# Reading a nanobody's interface with glucokinase

A methionine sits in a loop of glucokinase from Actinomycetota, within a site that also includes helices bearing alanines, histidines and arginines. This sugar-phosphorylating enzyme is the target, and the binder is a nanobody, compared here across a ranked series of variants. All structures and binding outcomes below come from computation, not experiment.

Target sequence: MPEADRPSDDRLVVLVNGLPGAGKSTLSRPLAHLLGLPLFSKDLIKETWADILGATPPDGRSQREWNALFGAAASQTMWNLLGTSPCGGIVDSPLPAGMRHHVEAGLANAEVARPLEIWCDVPPELARRRREERWPSQHPIHGRLPRTPTRRHVQEPDPAGAQSGPLGLGPVLRVDTSGPVDVQAVASWCRGQ

Starting nanobody: EVQLVESGGGLVQPGGSLTLSCAASGFNIIPYQMGWYRQAPGKKRELVAGITVVGFATYMDSVKGRFTISRDNAKNSVYLQMNSLRAEDTAVYYCAADDVGDDGIIRYWGQGTLVTVSS

The predicted pose of the binder on its target:
């Protein structure tokens, strides 16, 4: 008998996580297809809104604030949609370790107790290089922001280094995404949890 | 310039209550996940309570039922109501705002307000 009465049997929720440039969307799209689940992509939501509302602020507010509004709205939309899904879904979003309590809140809001997590495992330098190589073709809303913070805050120091592993909020599969990925094997793992 | 200023700390007896306030300036808190952290002498800074952009609150286990985080976007402020205070709650309390971007997190910190729980 499958685990039909467990949260994963009733609703299968998979967090596809990894550094920027780690190949999350390349994995999450075919994974969603194979599992027959909706894909909740933070980037797709952000890009759709930016296409309508503009990737640059219309009114003198900073680009950082404008991007933060889109990020927050997209992230919350993602959790809200997941919460209404009767079958679960694939969450395709950067979920760095510093966001752990935010992700816990989103899962609680969506009434998800035991998510699965796929960690797209690549060396940080390769992820950074891949992200930079994609930059000319990326949607403008993902544009680089100045990295120099204001002097009034104590910056979380190393965004890439601080996020070197999965959140671990449920079972985790590490997937080497530095090369081709056997998405069928990943899907089989998800189904067996 | 981004600035978070905490207030409301002080000396209180065990079992007492305090309300901490955090006023933000130089940015709107609307898109930011907000949180309260604390750091006792010789210990690491730890998350006490967090609140999402839509007001969903989470708490560390030792403060659940005693502390309440809230946000008021119209006043650009975040609050921590602390009830049934214990000596172990003595710490400097910091407000934080998280700007979660595609390249990671930028966390902005306040300067802190001291809470001392002592008989």
């Amino acid at each position: 008998m499958p685990e039909a009465d467990r949260p994963s049997d009733d609703r299968l929720v998979v967090l596809v996580n990894g550094l920027p440039g780690a190949g999350k969307s390349t994995l999450s799209r075919p994974l969603a297809h194979l599992l027959g689940l909706p894909l909740f992509s933070k980037d797709l939501i952000k890009e759709t809104w930016a296409d309508i509302l503009g990737a640059t602020p219309p009114d003198g507010r900073s680009q950082r604030e404008w991007n933060a509004l889109f990020g927050a709205a997209a992230s919350q939309t993602m959790w809200n949609l997941l919460g209404t899904s009767p079958c679960g879904g694939i969450v395709d979003s950067p979920l760095p370790a510093g966001m752990r309590h935010h992700v816990e809140a989103g899962l609680a809001n969506a009434e998800v107790a035991r998510p699965l997590e796929i960690w797209c495992d690549v060396p940080p330098e390769l992820a950074r290089r891949r992200r930079e190589e994609r930059w000319p073709s990326q949607h403008p809303i993902h544009g680089r922001l100045p990295r120099t913070p204001t002097r009034r805050h104590v910056q979380e120091p190393d965004p890439a280094g601080a996020q070197s592993g999965p959140l671990g909020l449920g079972p985790v599969l590490r997937v080497d995404t530095s090369g081709p990925v056997d998405v069928q094997a990943v899907a089989s793992w998800c189904r067996g949890q | 310039e981004v600035q978070l200023v905490e207030s409301g700390g002080g000396l209180v007896q065990p079992g007492g209550s305090l309300t901490l306030s955090c006023a933000a300036s130089g940015f709107n808190i609307i898109p930011y996940q907000m949180g309260w952290y604390r750091q006792a002498p010789g210990k690491k800074r730890e998350l006490v309570a967090g609140i999402t952009v839509v007001g969903f609150a989470t708490y560390m286990d030792s403060v659940k039922g005693r502390f309440t985080i809230s946000r008021d976007n119209a006043k650009n402020s975040v609050y921590l109501q602390m009830n049934s205070l214990r000596a172990e709650d003595t710490a400097v309390y910091y407000c934080a705002a998280d700007d979660v971007g595609d390249d990671g997190i930028i966390r902005y910190w306040g300067q802190g307000t001291l809470v001392t729980v002592s008989s």

Residues are numbered sequentially along each chain, with no antibody scheme. At the start, the binder's first loop, CDR1, lies against target Glu65, Ala68 and Leu69, while CDR2 meets target Gln76 and Ala105. CDR3 reaches the target's Met99 loop and several charged side chains.

## Ile105Leu

What happens when binder Ile105, in CDR3, becomes its isomer leucine?

Prediction: The mutant ranks higher and becomes the best design so far. Isoleucine rests on target Pro96, Gly98 and Met99. Leucine keeps only the Gly98 contact, but a backbone hydrogen bond forms with target Gln155. Moving the side chain's branch outward may let the backbone settle more comfortably.

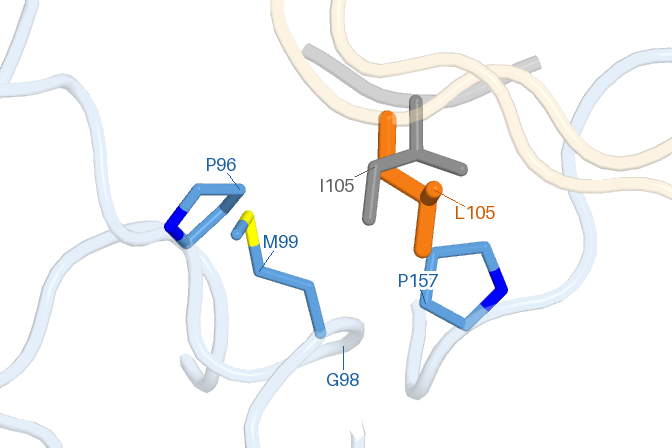
Ile105Leu, with the old side chain gray, the new one orange, and target Pro96, Gly98, Met99 and Pro157 blue. Dashes in these pictures mark polar contacts in a single prediction; the text counts only contacts that most of the models share.

## Asp103Arg and Leu105Ile

How does CDR3 fare with Asp103Arg and Leu105Ile together?

Prediction: It ranks lower. Binder Asp103 forms salt bridges with target Arg131 and Arg144, whereas arginine lies against target Pro96. The restored isoleucine only grazes target Glu156, and the nanobody shifts. Charge repulsion is a plausible cause, but the mutant also undoes a favorable change.

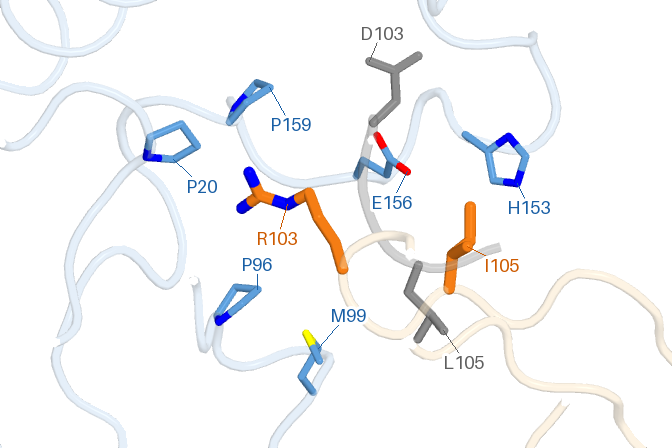
Asp103Arg and Leu105Ile near target Pro96, Met99 and Glu156, with the old binder laid onto the new pose.

## Val53Leu and Asp99Gly

What follows from Val53Leu in CDR2 and Asp99Gly in CDR3?

Prediction: The pair is predicted to diminish binding greatly. Leucine firms up valine's faint contact with target Ala72. Binder Asp99 only brushes target Ala68, and glycine only brushes target Met99. These contacts do not explain so large a drop, though glycine may loosen the loop.

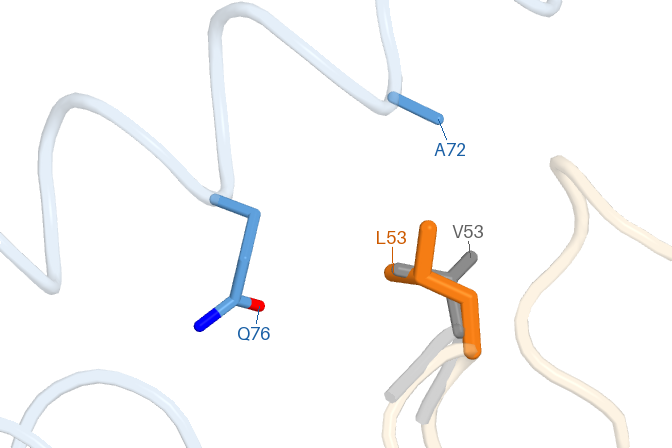
Val53Leu beside target Ala72 and Gln76.

## Pro31Gln and Asp103Tyr

Where does Pro31Gln in CDR1, combined with Asp103Tyr in CDR3, rank?

Prediction: It ranks far worse, and the nanobody cannot be placed reliably. The changes remove a proline that sits against target Ala68 and Leu69 and a carboxylate paired with target Arg131 and Arg144. Either loss could matter, and the new contacts are unknown.

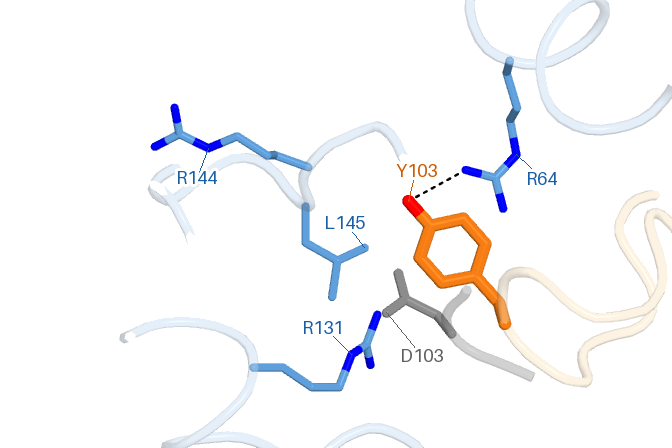
Asp103Tyr with target Arg64, Arg131 and Arg144.

## Asp98Ser and Arg107Asn

What if CDR3 trades charges for smaller polar groups through Asp98Ser and Arg107Asn?

Prediction: The mutant is inferior by the score. Binder Asp98 hydrogen-bonds to target His102, but serine finds no lasting partner. Binder Arg107 bonds to the backbone of target Gly98, while asparagine merely skims target Arg64, Thr148 and Thr150. The nanobody moves, perhaps because the shorter side chains cannot reach the old partners.

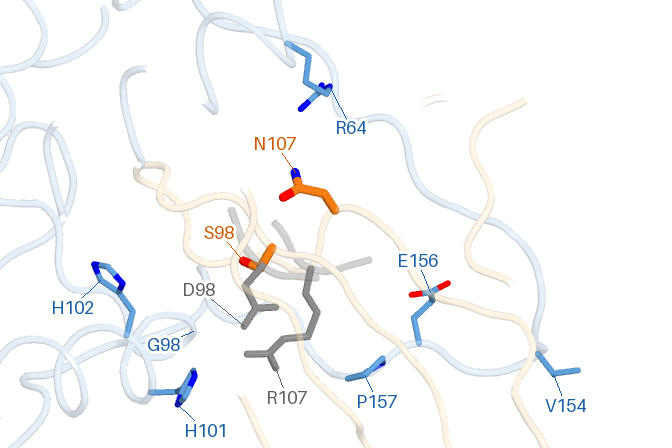
Asp98Ser and Arg107Asn with target Arg64, Gly98 and His102.

## Asp103Gln and Ile106Phe

How do Asp103Gln and Ile106Phe affect CDR3?

Prediction: The rank is about the same, and neither change is kept. Glutamine gives up the salt bridges to target Arg131 and Arg144. Phenylalanine lies against target Arg64 and Val154, where isoleucine hardly reaches Arg64. A loss and a gain may cancel, or both may be small.

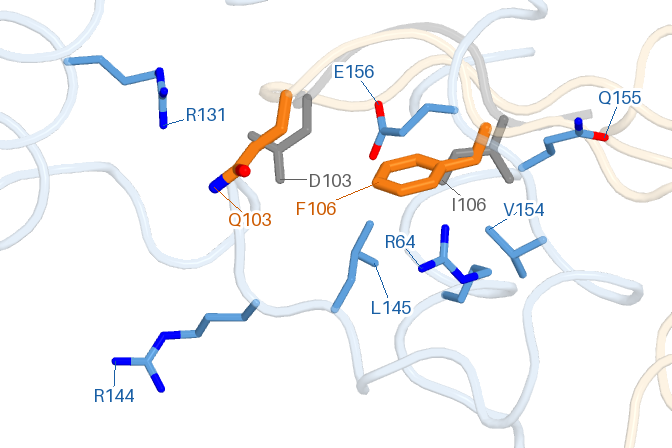
Asp103Gln and Ile106Phe with target Arg64, Arg131, Arg144 and Val154.

## Leu105His

What does a polar ring do in place of binder Leu105?

Prediction: Leu105His ranks worse. Leucine's contact with target Gly98 and the backbone bond to target Gln155 give way to glancing contacts with target Asp158 and Gly161. The nanobody repositions, losing hydrogen bonds to target His102 and His142. Histidine seems to suit the nonpolar patch around Gly98 less well.

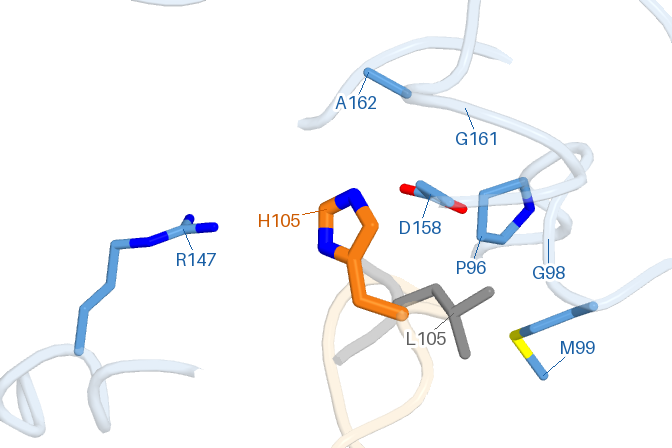
Leu105His with target Gly98, Met99, Asp158 and Gly161.

## Asp102Asn

Binder Asp102, in CDR3, lies near both target Asp43 and Lys46. What does neutralizing it with Asp102Asn do?

Prediction: The change is predicted to diminish binding. Despite the nearby like charge, aspartate makes a salt bridge with Lys46 and hydrogen bonds with target His142 and Arg131. In the rearranged complex, asparagine has only faint contacts around target Arg64 and Ala68. Since the side chains are similar in size, the charge probably helps more than it costs.

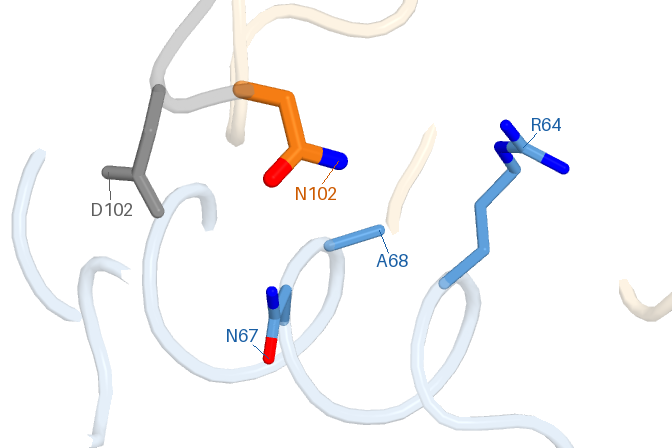
Asp102Asn near target Arg64, Asn67 and Ala68, with the old binder laid onto the new pose.

## Val54Gln and Leu105Asn

What comes of introducing amides with Val54Gln in CDR2 and Leu105Asn in CDR3?

Prediction: The mutant ranks far lower. Glutamine keeps valine's contact with target Gln76 and adds a hydrogen bond. Asparagine meets target Pro96 and Met99 in place of Gly98 and Gln155. The nanobody shifts, and binder Asp102 loses its salt bridge to target Lys46. A new hydrogen bond evidently need not outweigh disruption elsewhere.

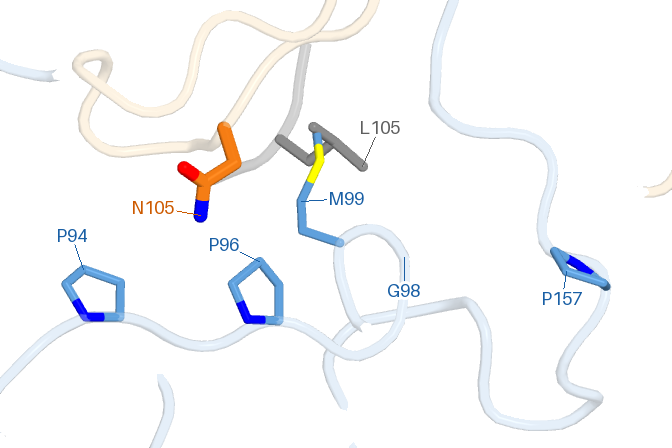
Leu105Asn with target Pro96, Gly98 and Met99.

## Ile106Trp

How does a much larger side chain, Ile106Trp, fare in CDR3?

Prediction: It ranks about level, so isoleucine stays. Tryptophan turns a marginal contact with target Arg64 into packing against Arg64 and Pro157, while binder Asn28 loses its hydrogen bond to target Glu65. There appears to be room for bulk here, but little reward.

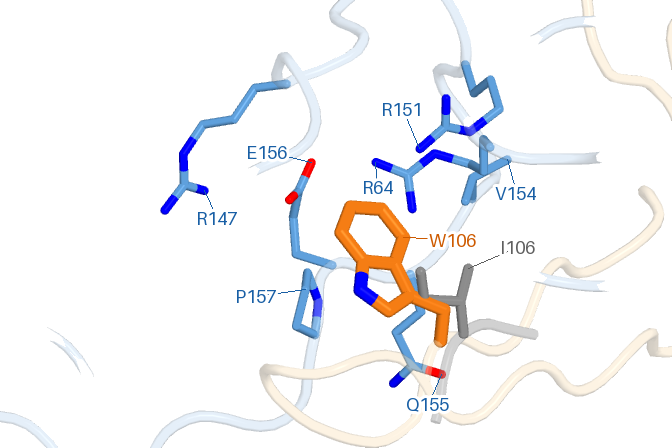
Ile106Trp with target Arg64, Val154 and Pro157.

## Val100Arg

What is the effect of Val100Arg in CDR3?

Prediction: This mutant is far inferior by the score, with no trustworthy bound arrangement. Valine nestles against target Met99, a pairing of hydrophobic side chains. A long, charged arginine is probably hard to fit into that space.

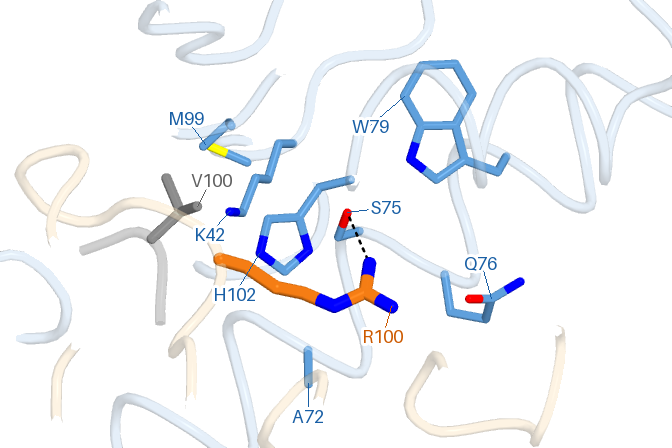
Val100Arg with target Ala72, Trp79, Met99 and His102.

## Phe56Trp

Does enlarging a CDR2 ring with Phe56Trp alter the ranking?

Prediction: The ranking scarcely moves, and phenylalanine is retained. Either ring lies against target Ala105 and Ala108, so the larger one finds no new partner on this helix.

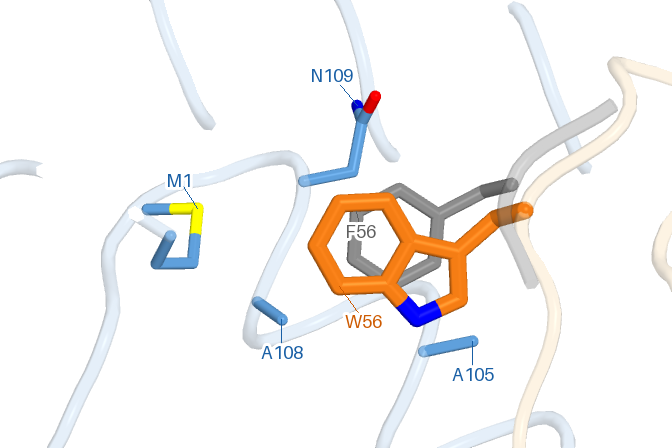
Phe56Trp with target Ala105, Ala108 and Asn109.

## Gln33Pro and Asp103Glu

What results from Gln33Pro in CDR1 alongside Asp103Glu in CDR3?

Prediction: The pair is predicted to boost binding, and both changes join Leu105 in the best design so far. Proline stays against target His102 without glutamine's hydrogen bond. Glutamate keeps the salt bridge to target Arg144 but not Arg131. Elsewhere, binder Asp99 pairs with target Arg64, and binder Val53 and Ile106 settle onto target Ala72 and Pro157, respectively. The benefit may lie in these indirect adjustments, and neither change can be credited alone.

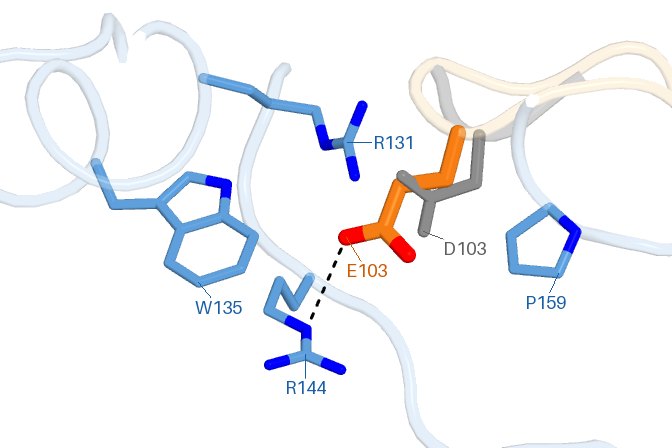
Asp103Glu with target Arg131, Trp135 and Arg144.

## Arg107Lys and Tyr108Phe

How do the conservative changes Arg107Lys and Tyr108Phe play out at the end of CDR3?

Prediction: The mutant roughly ties with the best design so far and is set aside. Lysine preserves the hydrogen bond to the backbone of target Gly98 and adds contacts with target Val154 and Glu156. Phenylalanine keeps target Thr148 and gains His153. Lost packing at binder Phe56 and Ile106 may offset these additions.

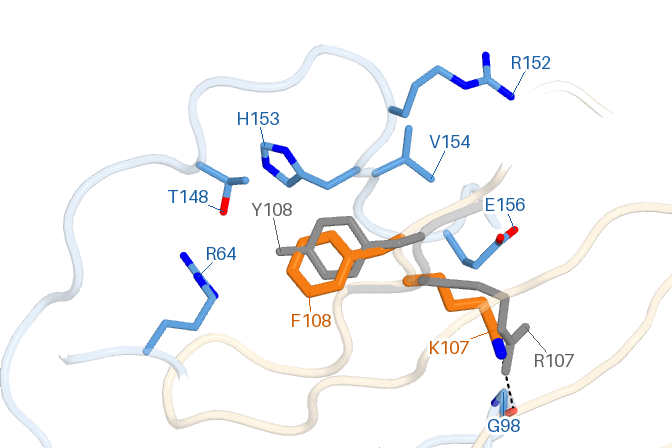
Arg107Lys and Tyr108Phe with target Gly98, Thr148, His153 and Val154.

## Thr58Trp and Asp102Thr

What happens with Thr58Trp in CDR2 and Asp102Thr in CDR3?

Prediction: The combination ranks lower. Tryptophan leans on target His101 instead of Ala105. Threonine at binder position 102 still touches target His142, but loses the hydrogen bond to it and the salt bridge to target Lys46. This echoes Asp102Asn, although tryptophan may share the blame.

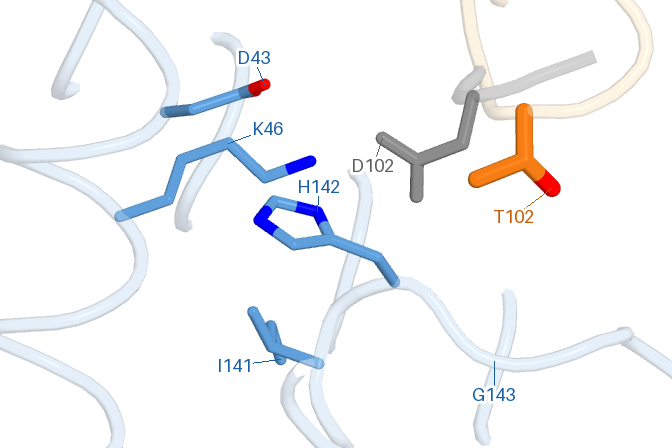
Asp102Thr with target Asp43, Lys46 and His142.

## Phe56Gly

What if Phe56Gly removes the CDR2 ring altogether?

Prediction: The mutant is superior by the score and becomes the best design so far. Packing against target Ala105 and Ala108 dwindles to a light touch on Ala105. However, binder Thr58 now rests on target His101 and hydrogen-bonds to its backbone, and binder Glu103 gains a salt bridge to target Arg131. Removing the ring may let its neighbors seat better, which tryptophan would not do.

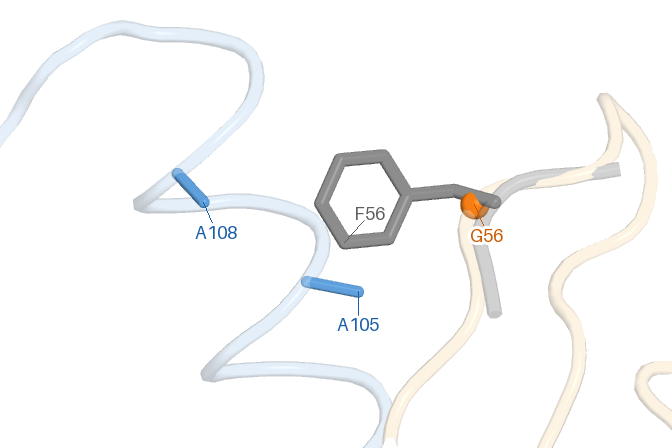
Phe56Gly beside target Ala105 and Ala108.

## Pro31Asn and Val54Gln

How does the binder respond to Pro31Asn in CDR1 and Val54Gln in CDR2?

Prediction: It ranks far worse, and its placement is too uncertain to read new contacts. Before the changes, proline sits against target Ala68 and Leu69, and valine against target Gln76. Compact nonpolar residues may fit this helix best, but neither position is tested alone.

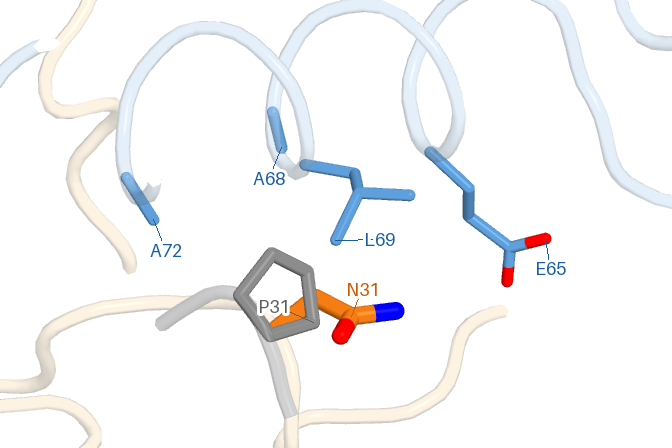
Pro31Asn with target Glu65, Ala68, Leu69 and Ala72.

## What this target wants from a binder

The best design overall carries Gln33Pro, Phe56Gly, Asp103Glu and Ile105Leu. It ranks far higher than the start, and its interface is predicted with confidence.

Final nanobody: EVQLVESGGGLVQPGGSLTLSCAASGFNIIPYPMGWYRQAPGKKRELVAGITVVGGATYMDSVKGRFTISRDNAKNSVYLQMNSLRAEDTAVYYCAADDVGDEGLIRYWGQGTLVTVSS

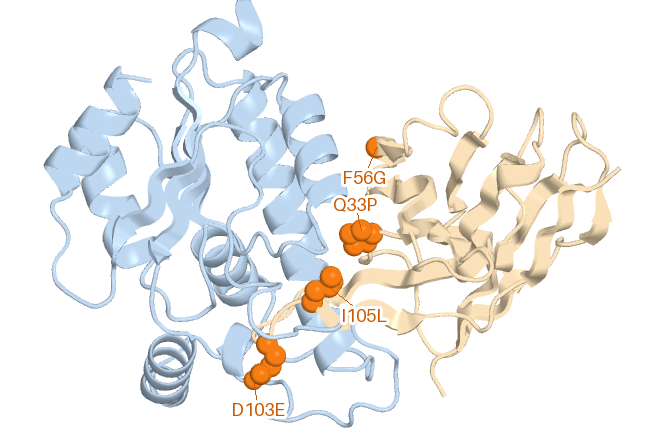
The final complex, with the target pale blue, the binder pale orange and side chains that differ from the start as orange spheres.

The predictions favor aliphatic side chains against the target's Gly98 and Met99: valine at binder position 100 and leucine at 105. They also favor aspartate at binder 102, although its final contact is simply packing against target His142. Binder Asp98, Asp99 and Glu103 meet target His102, Arg64 and Arg131, respectively, but evidence for these acids comes only from paired changes. A long basic residue at binder 107 reaches the backbone of target Gly98.

Along the target's helices, the favored binder has compact Pro31, Pro33, Val53, Val54 and Thr58, with glycine preferred to a ring at 56. Extra bulk at binder 106 brings no clear gain. The predictions argue against arginine at 100, polar residues at 105 and neutralizing 102, and less certainly against amides at 31 and 54 or arginine and tyrosine at 103. Overall, they favor side chains that let the whole nanobody sit well, even at the cost of a local contact.